Mutating a minibinder against a bacterial DsrE/DsrF-like family protein

The surface this binder covers on its target, a bacterial DsrE/DsrF-like family protein, is formed by two stretches of loop and adjoining helix. One has an exposed glycine followed by several glutamates, and the other presents a lysine, a proline, a glutamate and a glutamine. The binder has 68 residues, arranged as an opening loop and two helices.

Target sequence: MKKFLVVPLMMMMYTGYAQTTDAQLRQNREYTGAVAKQKQYHAIYQLDKNDPKVIQKAIRNINNALNDPRLKGKLQIELVAFSAGTDAYLKGNEYEEALKALVGRGVIVAQCQNTLEERKIPKEQLYDFIALVPSGNGELIIRQAEGWSVVKP

Starting binder sequence: SDDEWLKKYTLAELKLQFFLIRQRYLKNERKLKANAGADEAERAEIKRGIRDHEELMRPYQRMIRKKQ

Backbone model:
Amino acid sequence: MKKFLVVPLMMMMYTGYAQTTDAQLRQNREYTGAVAKQKQYHAIYQLDKNDPKVIQKAIRNINNALNDPRLKGKLQIELVAFSAGTDAYLKGNEYEEALKALVGRGVIVAQCQNTLEERKIPKEQLYDFIALVPSGNGELIIRQAEGWSVVKP
Amino acid sequence: SDDEWLKKYTLAELKLQFFLIRQRYLKNERKLKANAGADEAERAEIKRGIRDHEELMRPYQRMIRKKQ
């Protein structure tokens, strides 16, 4: 039984629902990013997977952040590994030179000691330049409380 | 060399770690063969990884022998 017209619904479909404007699209295209107003920025990156694609992405993303012209010269980064991510720091893998390069750029590369104990990995299996922290989760908590951005690549 | 850092581990733990190190060694050996045509820098990195695993396996082999 048709007692009421659907005119209000049709009006809402015509007026609000159908069209993104060219002006809105142009305005979005003209956005060039946030302005880095602070003197210093800090980030801690967490690495908890041993997938080579994930490890390579973490290293690439850190380098991209260090190369960002808005952040260049004012960004401090820590890369903390735990769980399966510890494998990125094991001697003889393909990441040694990339990790050394990160250290040369001022990145702290740190390993969770609890993971080493749980996995029965002596610290001697890690590259000798890897820093040790008591716990990876503790490191994340402390850095977040200090105002560091916490990143999962 | 001094293998004291391995003394605290059980035979079973040492054998597991040796097996895992050996698997990474073999992966690097296969990678070197698969990249016979790669540039010298890339091949040198793979060869360095092979040496690192050989060096790391030696103290495990010695400690496993002592505990058997």

All structures and outcomes here are computed, and none has been confirmed by experiment. Each step mutates the binder and is compared with the working design, the best version up to that point.

The first step combines E45R, R48K and G49R in the second helix. Binder Glu45 rests against target Glu94, binder Arg48 forms salt bridges with target Glu96 and Glu97, and binder Gly49 grazes target Gly92. Would these mutations be predicted to mature affinity?

Yes, modelled affinity improves, and this becomes the working design. In the binder, Arg45 has no stable partner, Lys48 keeps the bridge to target Glu96, and Arg49 lies across target Gly92, Asn93 and Glu94. A long, positive side chain plausibly suits this acidic patch, though no single mutation can be credited.

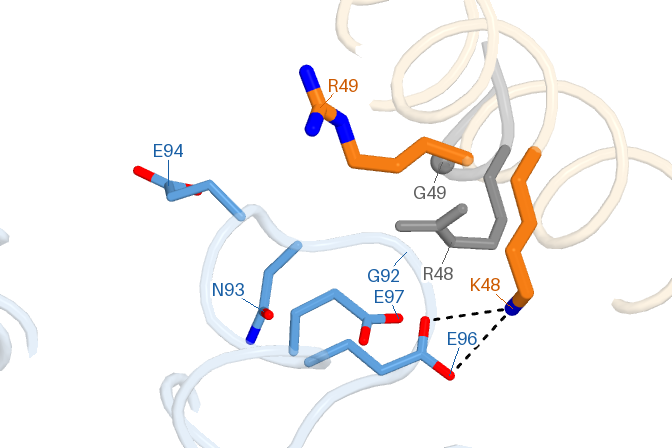
G49R and R48K, with old side chains gray, new ones orange, and target Gly92, Asn93, Glu94, Glu96 and Glu97 blue. These views use one predicted model apiece and draw its polar contacts as dashes; the discussion ignores those that don't recur across predictions.

Binder Leu6, in the opening loop, only brushes target Pro122. Is L6V expected to weaken or strengthen the association?

It weakens the predicted association greatly, leaving no reliable binding position, so leucine stays. So light a contact does not explain the loss. Perhaps the shorter, beta-branched valine alters the shape of the loop.

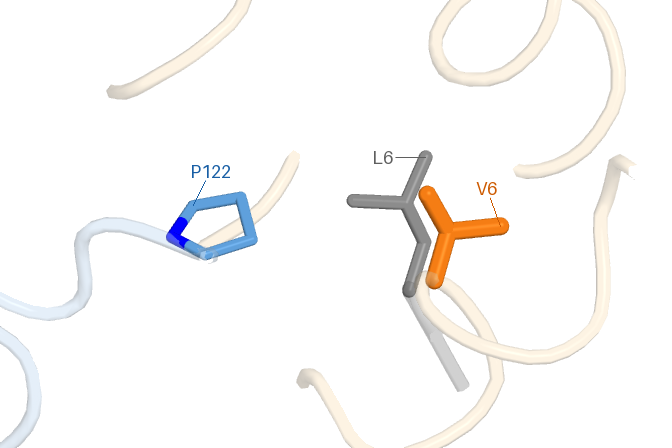
L6V beside target Pro122.

Next come E13I in the first helix and D52L and L56N in the second. Binder Glu13 leans on target Lys120, binder Asp52 sits near the similarly charged target Glu96, and binder Leu56 meets target Gln125. Might these mutations make a weaker binder in the model?

Yes, a far weaker one by prediction, and the set is dropped. The binder cannot be placed with confidence. Any relief of repulsion at position 52 may be outweighed by losing an acid near target Lys120 or nonpolar packing against target Gln125.

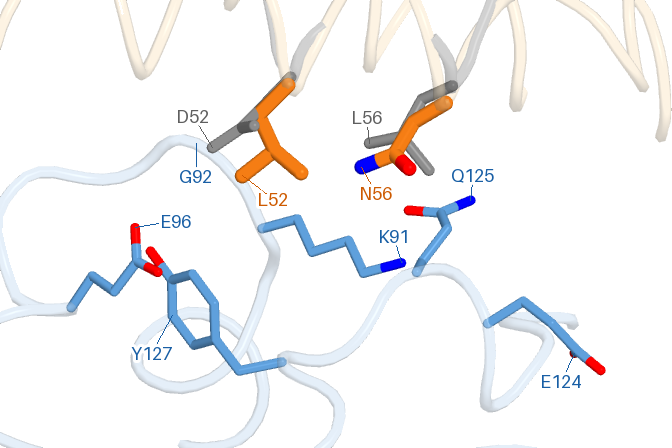
L56N and D52L, laid onto the earlier design's pose, near target Lys91, Gly92, Glu96 and Gln125.

Binder Tyr9, in the loop, lies against target Lys120 and Pro122. Binder Glu13 touches the same lysine, and binder Tyr60, in the second helix, hydrogen-bonds to target Gln125. Does combining Y9F, E13H and Y60L enhance predicted binding?

No, predicted binding falls sharply, with no dependable arrangement of the complex, and the working design stands. Leucine cannot make the tyrosine's hydrogen bond, which may contribute, but the other mutations could matter as much.

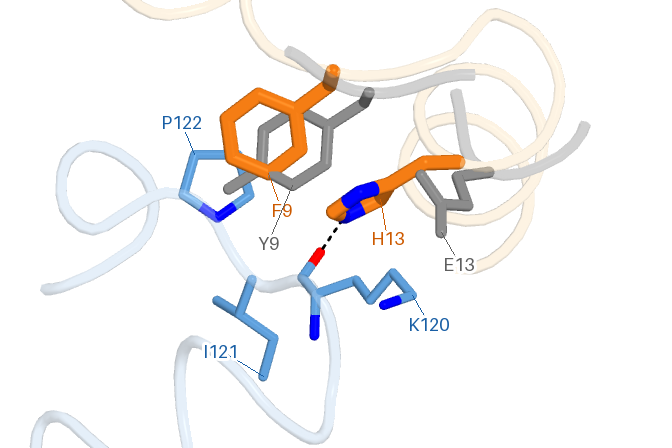
Y9F and E13H with target Lys120, Ile121 and Pro122.

Binder Lys8, in the loop, has no lasting contact with the target, while binder Leu56 rests on target Gln125. Going by the predictions, should K8G and L56I enter an affinity-maturation round?

They are optional, since computed binding seems unaffected, and they are not carried forward. Binder Ile56 now meets target Lys91, and binder Gln17 gains a hydrogen bond to the backbone of target Lys120. A similarly sized nonpolar residue appears acceptable at position 56.

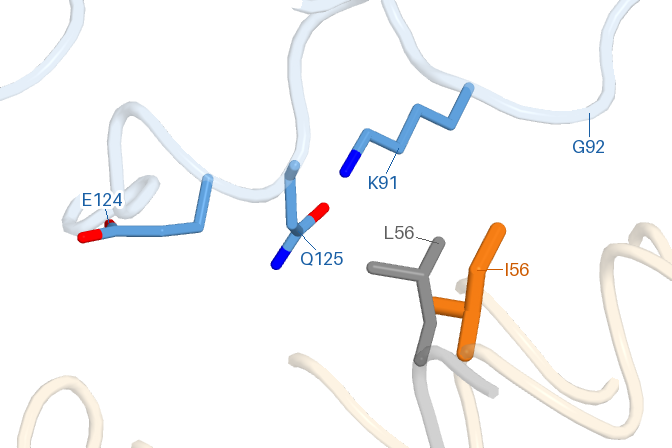
L56I among target Lys91, Gly92, Glu124 and Gln125.

Binder His53, in the second helix, sits against target Gly92. Would H53N count as an affinity-maturing mutation in the model?

Yes, predicted affinity rises by a large margin, and H53N joins the working design. Binder Asn53 hydrogen-bonds to the backbone of target Gly92. Glycine leaves its backbone accessible, and a compact amide probably fits there more comfortably than a histidine ring.

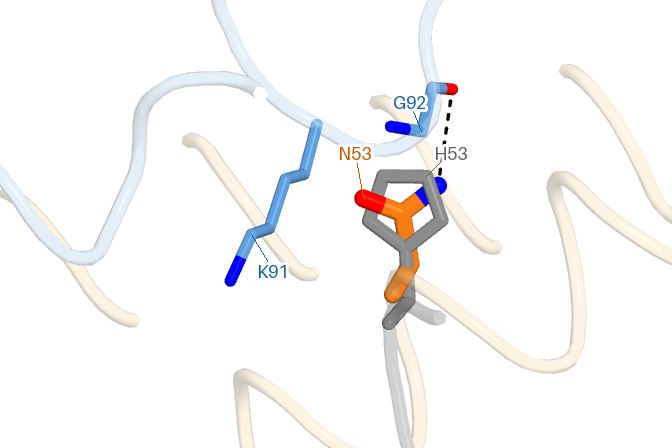
H53N beside target Lys91 and Gly92.

Its neighbour, binder Glu54, makes no persistent target contact. Does E54Q weaken or strengthen the computed association?

It does neither, and glutamate is retained. Binder Gln54 also stays clear of the target, which likely explains why removing the charge matters so little.

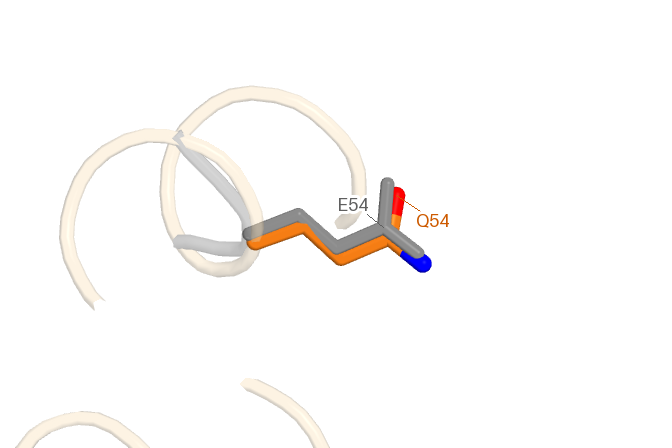
E54Q, with no target residue close enough to be drawn.

Binder Tyr9 spans target Lys120 and Pro122. Would Y9Q make this a weaker binder by prediction?

Yes, it is predicted to be much weaker, so tyrosine stays. Binder Gln9 still touches target Lys120 but loses the proline. Binder Trp5 shifts from target Glu124 to target Lys120 and Ile121, binder Asp2 comes near the negative charge of target Glu124, and binder Gln17 loses its hydrogen bond to target Gln125. Aromatic rings pack well against proline, and this one may hold the loop in position.

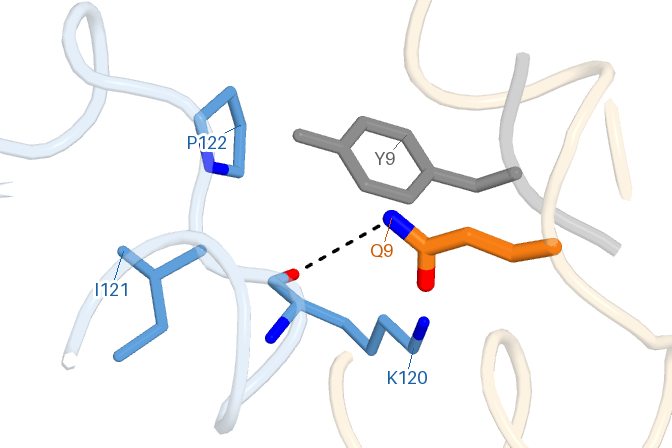
Y9Q with target Lys120, Ile121 and Pro122.

Binder Ile21, in the first helix, presses against target Gln125, and binder Asp52 remains close to target Glu96. Does I21W with D52N enhance modelled binding?

No, it greatly reduces modelled binding and is discarded. No trustworthy placement emerges. Tryptophan may be too bulky for the space by target Gln125, although its effect cannot be separated from that of D52N.

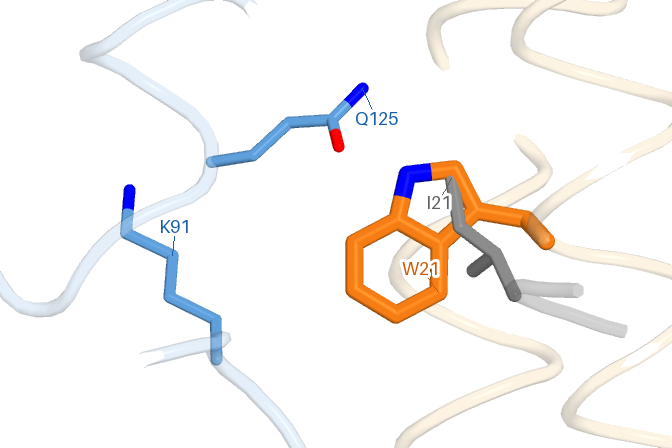
I21W near target Lys91 and Gln125.

In the first helix, binder Glu13 contacts target Lys120, and binder Arg24 lies against target Leu90. Do the predictions support taking E13P and R24M into affinity maturation?

No, the pair seems to undermine computed binding severely and is left out. The binder's position becomes uncertain. Proline lacks a backbone amide hydrogen and may disturb the helix, while both mutations remove charges from the interface.

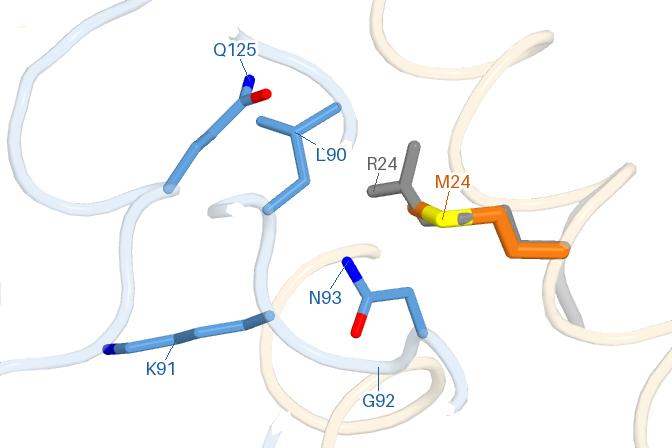
R24M with target Leu90, Lys91, Gly92, Asn93 and Gln125.

Binder Trp5, in the loop, covers target Pro122 and Glu124. Binder Lys27, in the first helix, forms a salt bridge with target Glu94, and binder Asp52 lies near target Glu96. Would W5F, K27H and D52N together be expected to mature affinity?

No, they erode predicted affinity badly and are not kept. Binder Phe5 preserves the tryptophan's partners, but binder His27 loses the bridge, and binder Asn52 only skims target Gly92 and Glu96. Elsewhere in the binder, Arg24 gains a hydrogen bond to target Gln125, Asn53 loses its bond to target Gly92, and Lys48 approaches the positive target Lys100. Poorer charge pairing is one possible cause.

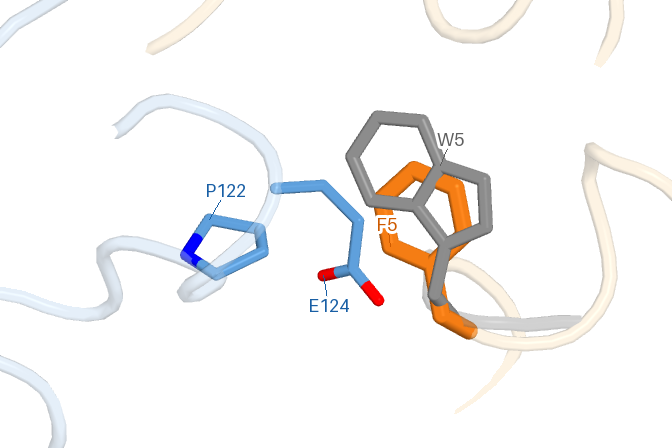
W5F beside target Pro122 and Glu124.

Binder Arg24 still rests on target Leu90. Does R24Q alone weaken or strengthen the predicted association?

Neither, and the working design keeps arginine. Binder Gln24 just reaches target Gly92, and binder Tyr60 gains packing against target Gln125. The hydrogen bonds from binder Gln17 to target Gln125 and from binder Asn53 to target Gly92 disappear. This suggests that arginine is replaceable here, and that the benefit of H53N involves more than its hydrogen bond.

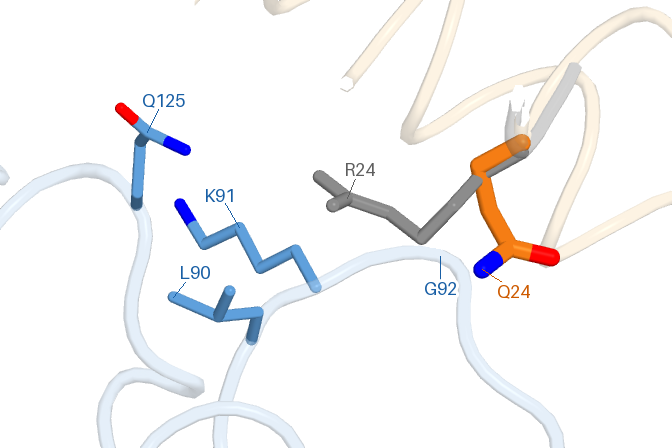
R24Q among target Leu90, Lys91, Gly92 and Gln125.

Binder Tyr9 contacts target Lys120 and Pro122, while binder Ile21 and Leu56 both meet target Gln125. Might Y9V, I21V and L56P yield a weaker binder in the model?

Yes, a far weaker one by prediction, with no convincing bound arrangement, and the set is rejected. Likely contributors are the lost aromatic ring, reduced packing from the smaller residue at position 21, and a proline within the second helix.

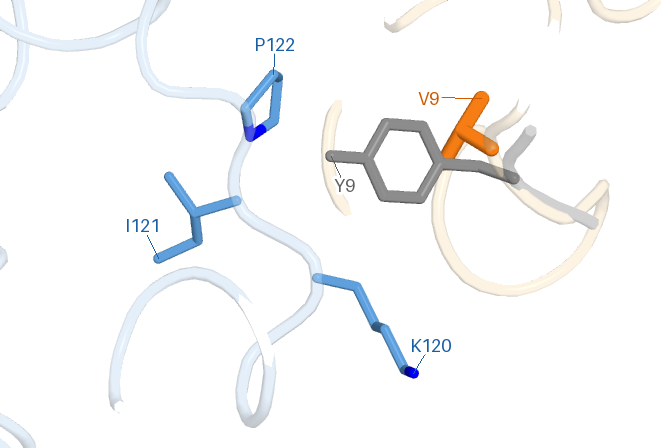
Y9V, laid onto the earlier design's pose, with target Lys120, Ile121 and Pro122.

Neither binder Lys7, in the loop, nor binder Pro59, in the second helix, touches the target consistently. Does K7V with P59A enhance predicted binding?

Yes, predicted binding improves, and both enter the working design. The new residues have no regular target contact either, but binder Arg24 gains a hydrogen bond to target Gln125, and binder Asp52 settles against target Lys91. The effect looks indirect. Alanine in place of proline may steady the helix, though K7V could also be responsible.

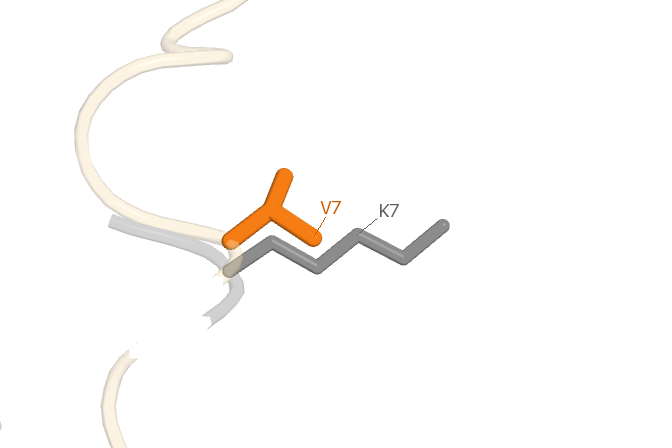
K7V, with no target residue near enough to be drawn.

Along the second helix, binder Arg49 covers target Gly92, Asn93 and Glu94, binder Asn53 now only grazes target Lys91 and Gly92, and binder Leu56 meets target Gln125. On computed evidence, should R49Y, N53T and L56Y go into affinity maturation?

No, they seem to undermine predicted binding heavily and are set aside. The complex cannot be modelled reliably. The tyrosines may crowd the interface, and replacing arginine removes a positive charge beside the target's glutamates.

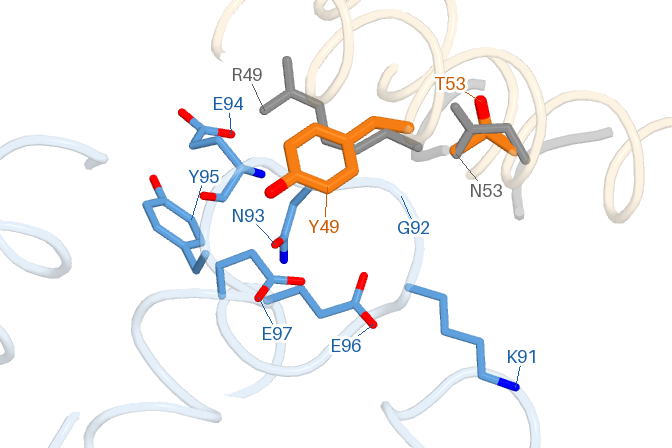
R49Y and N53T along target residues Lys91 through Glu97.

Binder Glu13 now both packs against target Lys120 and forms a salt bridge with it, while binder Gln61, in the second helix, has no stable target partner. Would E13D with Q61L be predicted to mature affinity?

No, modelled affinity erodes, and the pair is not adopted. Binder Asp13 touches the lysine without the salt bridge, and binder Leu61 stays off the target. Binder Trp5 gains a hydrogen bond to target Glu124, and binder Tyr60 meets target Pro122, apparently without compensating. Aspartate may be too short for good charge pairing, though Q61L could contribute.

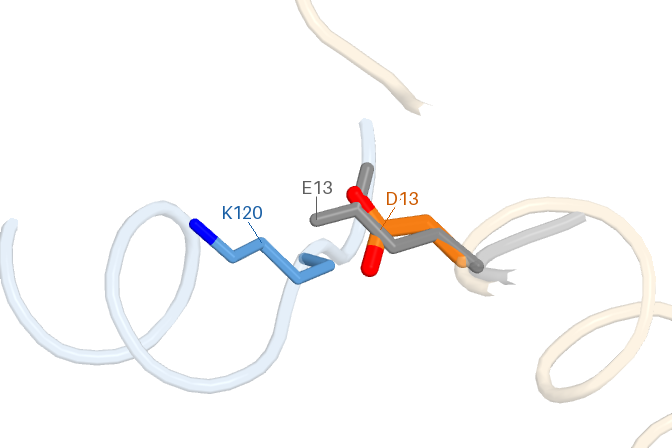
E13D beside target Lys120.

Binder Trp5 lies over target Pro122 and Glu124. Is W5K expected to weaken or strengthen the association?

It weakens the computed association greatly, so tryptophan remains. Binder Lys5 touches target Glu124 but loses target Pro122. An opposite charge near the glutamate seems a poor substitute for a broad ring against the proline.

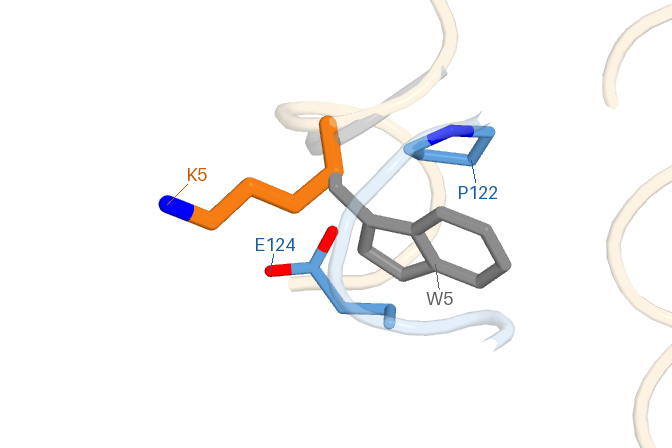
W5K with target Pro122 and Glu124.

The best design overall carries K7V, E45R, R48K, G49R, H53N and P59A. Its interface is modelled confidently, and it is predicted to bind far better than the starting design.

Final binder sequence: SDDEWLVKYTLAELKLQFFLIRQRYLKNERKLKANAGADEAERARIKKRIRDNEELMRAYQRMIRKKQ

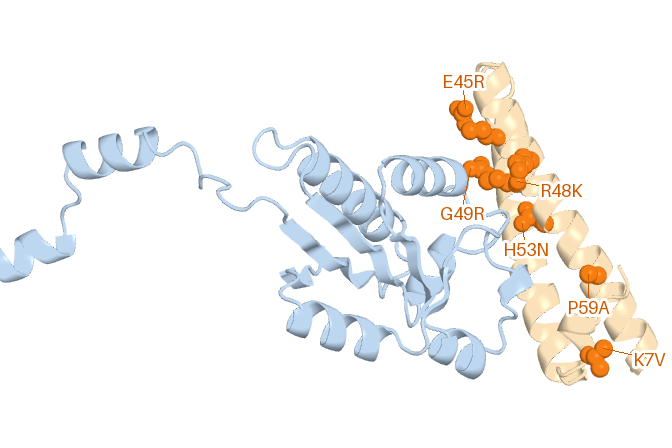
The whole final complex, with the target pale blue, the binder pale orange, and side chains that differ from the start as orange spheres.

Around target Lys120, Pro122 and Glu124, the predictions favor aromatic packing from binder Trp5 and Tyr9, with Leu6 retained nearby. Single mutations support all three choices. They also appear to favor binder Glu13 for its reach to target Lys120, although that evidence comes from combined mutations. Target Gln125 is enclosed by nonpolar binder Ile21 and Leu56 and hydrogen-bonded by binder Gln17, Arg24 and Tyr60, with glutamine tolerated at position 24 and isoleucine at 56.

Around target Gly92 and the nearby glutamates, the predictions favor a small amide at binder position 53 and positive side chains close by. In the final model, binder Arg49 covers the target loop, binder Lys31 and Lys48 pair with target Glu94 and Glu96 respectively, and binder Arg45 rests on target Glu97. The predictions argue most directly against stripping the rings from the binder's loop. Judging from combined mutations only, they also disfavor prolines in its helices, bulky aromatics at positions 21, 49 and 56, and replacing binder Asp52 merely because it sits near another acid.